# Side-chain swaps in an antibody Fv against an ATP-dependent RNA helicase

The surface covered by the antibody Fv consisted of helices and adjoining loops on an ATP-dependent RNA helicase from flowering plants (Mesangiospermae). It presented a mixture of aromatic, aliphatic, polar and charged side chains. All structures and binding changes described here were computed, not measured.

Target sequence, possibly a single domain of the protein: MDGIKDLDLENMDEFQVRSIPPLLDGKDVFRVVGTHYSENVGFLVPAVELLYEQCFTPSDGTGVVIICPTRKLASQAHTVAQNLLKYHTQTLGLVGGGATRMEEAGDLVKGVNLLVATPRRLLYHLQNTKGFIYKSLKAVAASFFLRDP

Starting Fv: VH: DVQLQESGPSLVKPSQTLSLTCSVTGDSITRGLGSWIRKFPGNRLEYMGYVDHKGDTFYNPSLKSRISITRDTSKNQYYLDLNSVTTEDTATYYCANGIDQYWGQGTLVTVSA VL: DIVLTQSPATLSVTPGNSVSLSCRASQSVQYLLHWYQQKSHESPRLLIKYASVLQSGIPSRFSGSGSGTDFTLSINSVETEDFGMYFCQQLKNNPFTFGGGTKLEIK

Binder residues carry the prefix H: for the heavy chain or L: for the light chain, and residues without a prefix belong to the target. Numbering is sequential along each chain and follows no antibody scheme. Each mutant was made from, and compared with, the best design so far, called the incumbent.

## H:R31G

The H:R31G swap was predicted to be strongly affinity-reducing. In CDR-H1, H:Arg31 had lain against Tyr52 and Cys55 and hydrogen-bonded to the Tyr52 backbone. Glycine has no side chain to reach them, which may explain why the mutant could not be placed reliably on the target.

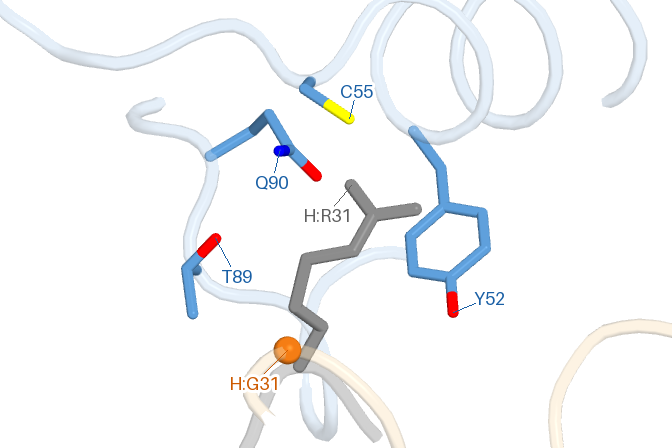
H:R31G is shown near Tyr52, Cys55, Thr89 and Gln90, with the old side chain gray, the new residue orange and target residues blue. Dashes in these pictures mark polar contacts in a single prediction; the text goes by what most predictions agree on, which may be fewer bonds.

## L:Y31D

The predicted affinity of L:Y31D sank far below the incumbent's. L:Tyr31 of CDR-L1 had nestled among Tyr37, Val41, Val80 and Asn83, with a hydrogen bond to Asn83. The mutant yielded no dependable complex, plausibly because a short, charged aspartate is costly to bury in this largely nonpolar patch.

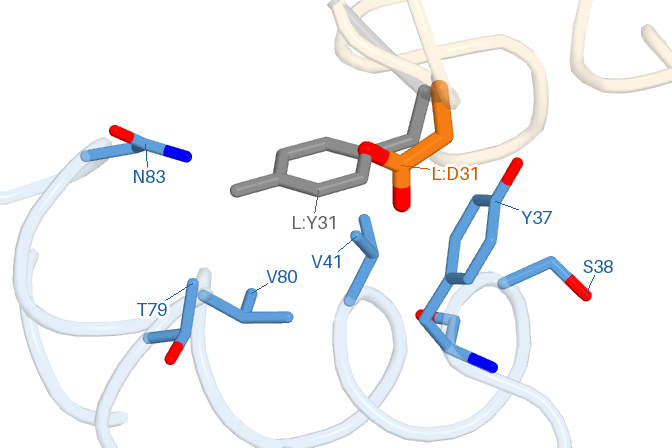
L:Y31D is laid onto the earlier design's pose beside Tyr37, Val41, Val80 and Asn83.

## L:V53G

After L:V53G, the computed affinity was much lower. L:Val53 of CDR-L2 had covered the helical residues Val41 and Val45. With glycine the binding geometry was uncertain, suggesting that this nonpolar contact helped seat the light chain.

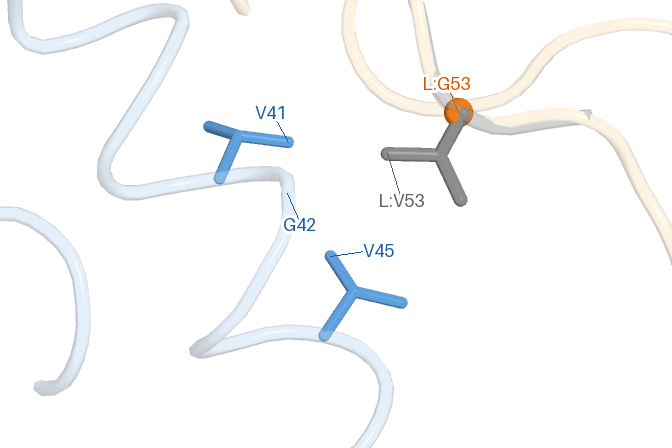
L:V53G is superimposed on the earlier design's pose near Val41, Gly42 and Val45.

## L:F96S

Modelled affinity after L:F96S stood far below that of the incumbent. L:Phe96 of CDR-L3 had rested against the loop residue Tyr87. Serine was probably too small and polar to replace that aromatic contact, and no convincing bound arrangement emerged.

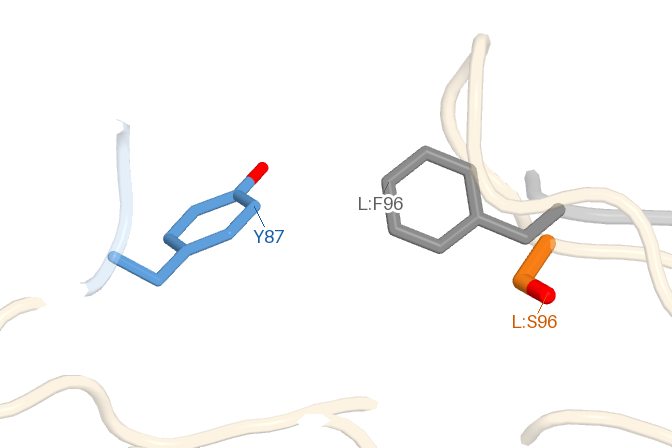
L:F96S is shown beside Tyr87.

## H:Y50I

H:Y50I was computed to be a sharply affinity-reducing change. H:Tyr50 of CDR-H2 had also leaned on Tyr87. The branched isoleucine may have fitted poorly in place of a flat ring in this background, but the mutant complex was too uncertain to reveal the cause.

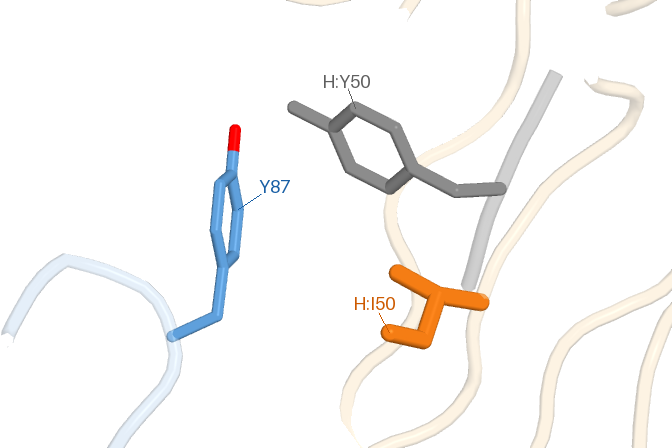
H:Y50I is shown next to Tyr87.

## H:L33Q/L:V53Y

The expected affinity of H:L33Q/L:V53Y fell far below the incumbent's. H:Leu33 of CDR-H1 had touched Tyr87, and L:Val53 had met Val41 and Val45, but the mutant had no well-defined placement. Glutamine may have been too polar or tyrosine too bulky; their effects could not be separated.

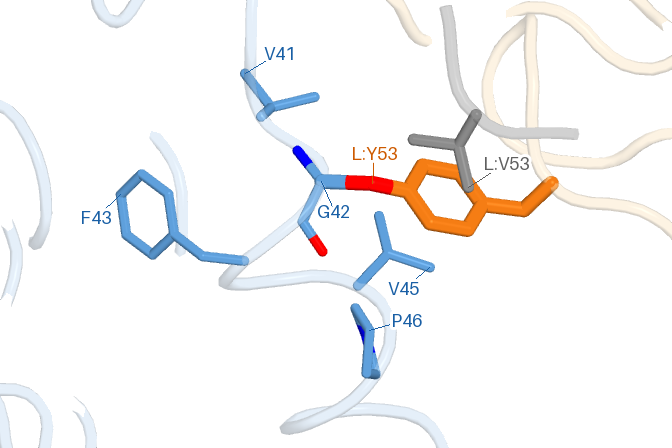
The L:V53Y swap is shown with Val41, Gly42, Phe43, Val45 and Pro46.

## H:H53Y

After H:H53Y, the predicted affinity was about the same, and the swap was not kept. Like histidine, tyrosine at this CDR-H2 position lay along Tyr87, His88 and Thr89. Either flat ring apparently suited the loop.

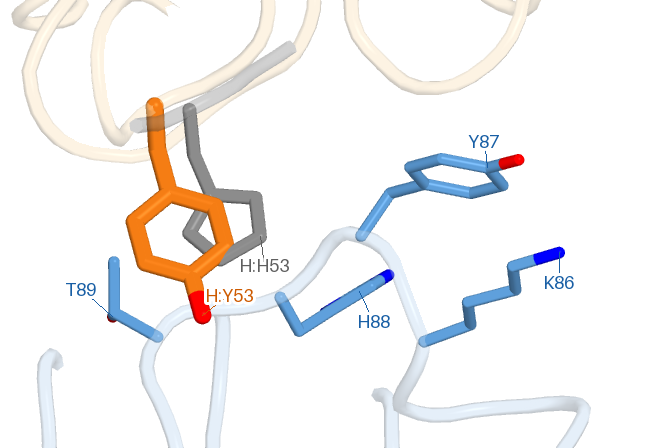
H:H53Y is shown with Lys86, Tyr87, His88 and Thr89.

## H:R31F

Computed affinity after H:R31F stood far below that of the incumbent, still the starting design. No trustworthy complex was obtained. Phenylalanine offered bulk for Tyr52 and Cys55 but could not supply arginine's hydrogen bond to the Tyr52 backbone. Taken with the glycine mutant, this suggested that a long side chain with a polar tip mattered here.

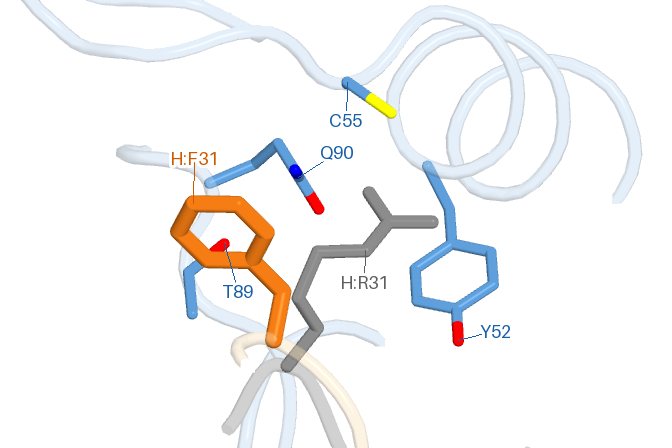
H:R31F is shown near Tyr52, Cys55, Thr89 and Gln90.

## L:Y31F

L:Y31F was predicted to be affinity-enhancing, and the mutant became the incumbent. Phenylalanine kept the contacts with Val41, Val80 and Asn83 and reached Leu84, while giving up the Asn83 hydrogen bond and, in this model, the Tyr37 contact. Elsewhere, L:Lys49 lost touch with Val45, and L:Val53 with Val41. A gain despite these losses suggested that the patch preferred a wholly nonpolar ring, consistent with the aspartate result.

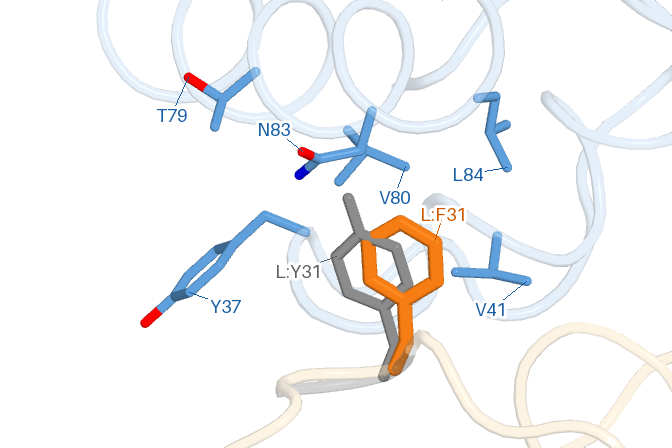
L:Y31F is shown among Tyr37, Val41, Val80, Asn83 and Leu84.

## L:S52A

The modelled affinity of L:S52A stayed roughly level with the incumbent's, and serine was retained. L:Ser52 of CDR-L2 had only grazed Val41, and alanine made no persistent contact, so little seemed to depend on this hydroxyl.

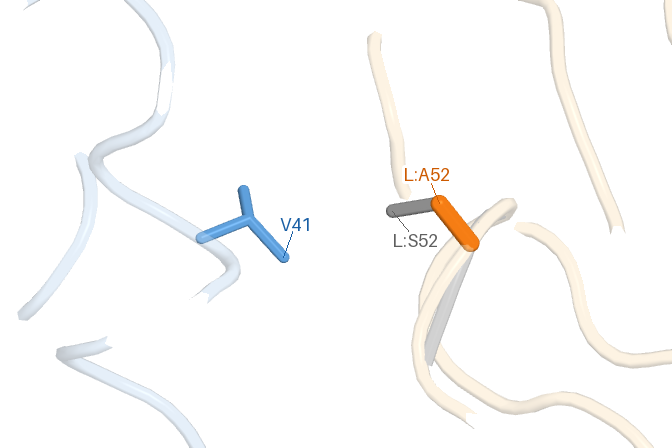
L:S52A is shown near Val41.

## H:H53R

After H:H53R, the predicted affinity was much lower. Histidine had lain against the loop from Tyr87 to Thr89, whereas the arginine mutant could not be positioned with confidence. Since tyrosine had been tolerated, the loop probably accommodated a ring better than a long, flexible cation, perhaps partly because Lys86 was nearby.

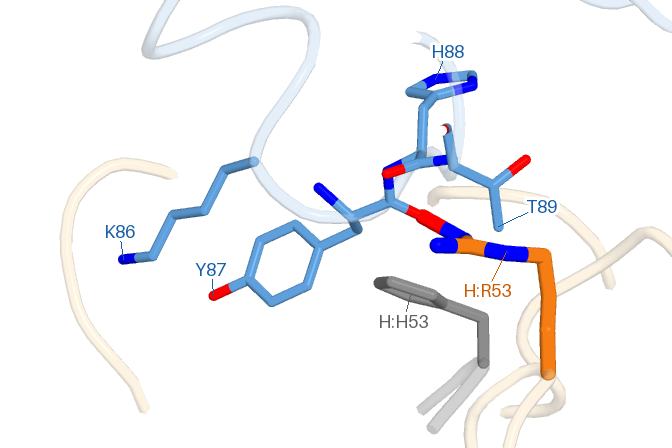
H:H53R is shown with Lys86, Tyr87, His88 and Thr89.

## H:G32N

Expected affinity after H:G32N stood above that of the incumbent, and the swap was carried forward. H:Gly32 of CDR-H1 had made no lasting contact, whereas asparagine sat against Tyr52 and hydrogen-bonded to it. H:Asp27 also gained packing against Tyr52, and L:Val53 regained Val41. The small amide appeared to fill unused space while giving the tyrosine a polar partner.

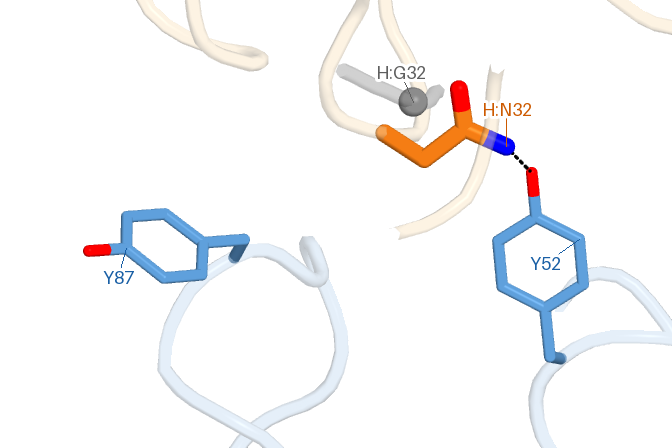
H:G32N is shown with Tyr52 and Tyr87.

## H:N32L

H:N32L was modelled as an affinity-reducing change, so asparagine stayed. Leucine still touched Tyr52 but made no hydrogen bond, and H:Asp27 lost its packing against that residue. Because leucine and asparagine are broadly similar in size, the amide's advantage probably came from its polarity.

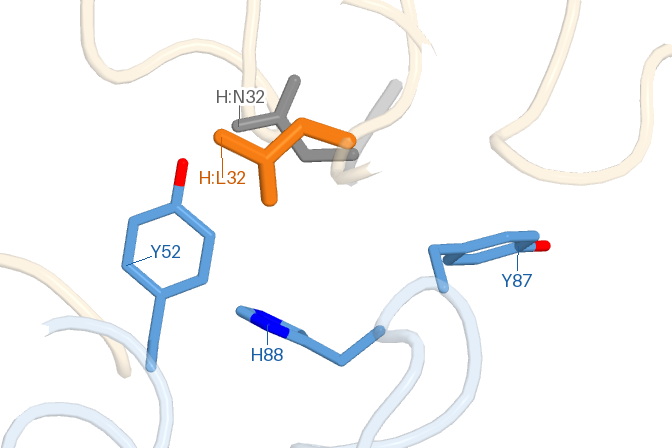
H:N32L is shown near Tyr52, Tyr87 and His88.

## H:Y50P/H:G98R

The predicted affinity of H:Y50P/H:G98R rose above the incumbent's, and both swaps were kept. In CDR-H3, where glycine had made no stable contact, H:Arg98 lay against Tyr52 and formed a salt bridge with Glu53. H:Pro50 gave up the packing and hydrogen bond that H:Tyr50 had made with Tyr87 in the incumbent.

The arginine contacts were a plausible source of the gain, but neither swap was tested alone. H:Tyr50 was evidently replaceable in this setting, and the contacts did not explain why proline was tolerated when isoleucine had not been.

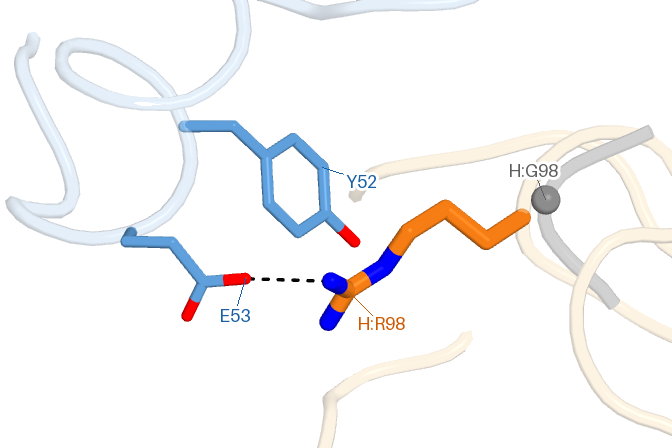
The H:G98R swap is shown with Tyr52 and Glu53.

## H:R31N/H:D52N

After H:R31N/H:D52N, the computed affinity was far lower. H:Arg31 had engaged Tyr52 and Cys55, and H:Asp52 of CDR-H2 had touched Tyr87; the mutant gave no reliable binding mode. Losing arginine's reach would fit the earlier swaps at H:Arg31, although removing the aspartate's charge may also have contributed.

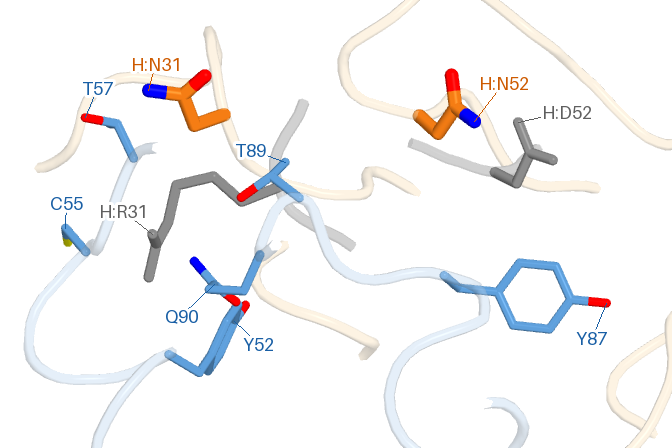
H:R31N/H:D52N is shown with Tyr52, Cys55, Thr57, Tyr87, Thr89 and Gln90.

## H:Q101K

Predicted affinity after H:Q101K stood far below that of the incumbent. H:Gln101 of CDR-H3 had no regular target partner, while lysine formed a salt bridge with Glu53. The Fv shifted, however, and although H:Ile99 gained a contact with His88, H:Asp27 lost its packing and hydrogen bond with Tyr52, and H:Arg31 lost its bond to the Tyr52 backbone. A second cation drawn toward Glu53 may have pulled CDR-H1 out of register.

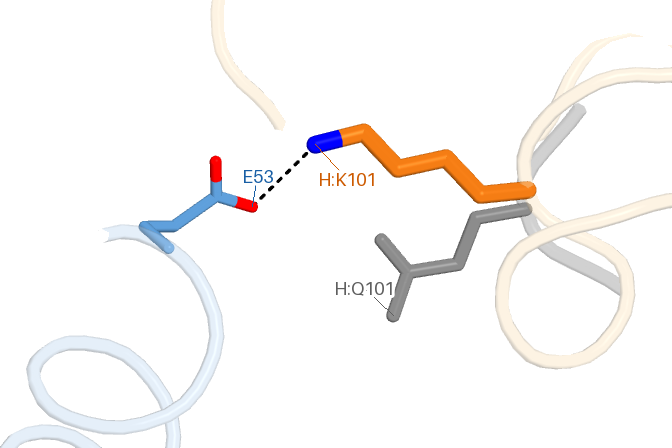
H:Q101K is shown beside Glu53, with the old binder laid onto the new pose.

## H:T30S

H:T30S was predicted to be essentially affinity-neutral and was not adopted. At this CDR-H1 position, threonine and serine each only brushed Thr89, so the methyl group seemed unimportant. H:His53 gained packing against His88, and the framework residue L:Ser67 met and hydrogen-bonded to Tyr37, without evident benefit.

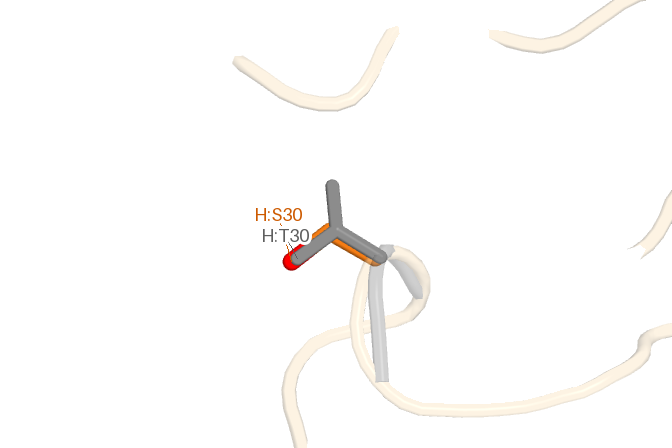
H:T30S is shown with no target residue close enough to be drawn.

## The final design and what the target favored

The best design carried H:G32N/H:Y50P/H:G98R/L:Y31F. Its predicted affinity was far above that of the starting Fv, and its interface was modelled with confidence.

Final Fv: VH: DVQLQESGPSLVKPSQTLSLTCSVTGDSITRNLGSWIRKFPGNRLEYMGPVDHKGDTFYNPSLKSRISITRDTSKNQYYLDLNSVTTEDTATYYCANRIDQYWGQGTLVTVSA VL: DIVLTQSPATLSVTPGNSVSLSCRASQSVQFLLHWYQQKSHESPRLLIKYASVLQSGIPSRFSGSGSGTDFTLSINSVETEDFGMYFCQQLKNNPFTFGGGTKLEIK

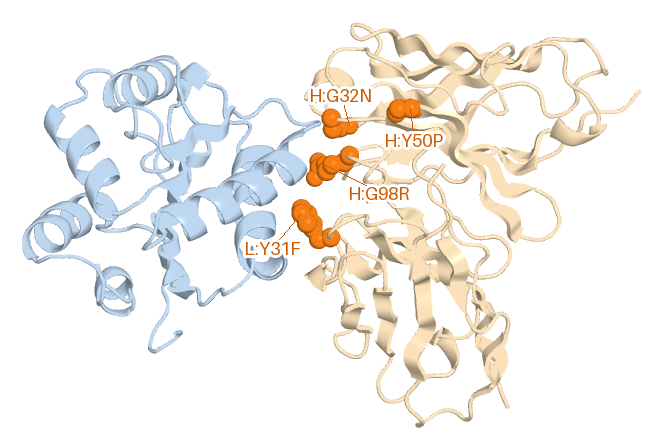
The whole final complex is shown with the target pale blue, the binder pale orange and side chains that differ from the start as orange spheres.

Around Tyr52, the predictions favored side chains that combined packing with hydrogen bonding: the long H:Arg31 and the small amide of H:Asn32, alongside the untested H:Asp27. H:Arg98, favored in combination with H:Pro50, extended this cluster to Glu53. At the Tyr87 loop, they favored the aromatic L:Phe96 and a histidine or tyrosine ring at H:53, with H:Leu33, H:Asp52 and H:Ile99 completing the surroundings of Tyr87. On the helical patch of Val41, Val45, Val80 and Leu84, they favored nonpolar cover from L:Phe31 and L:Val53. L:Tyr50 shared that patch and L:Lys49 paired with Glu49, though neither was varied.

The predictions disfavored replacing H:Arg31, trimming L:Val53 or L:Phe96 to a very small residue, putting aspartate at L:31 or arginine at H:53, and exchanging the amide at H:32 for leucine. They also disfavored lysine at H:101, whose new salt bridge came with the loss of hydrogen bonds to Tyr52.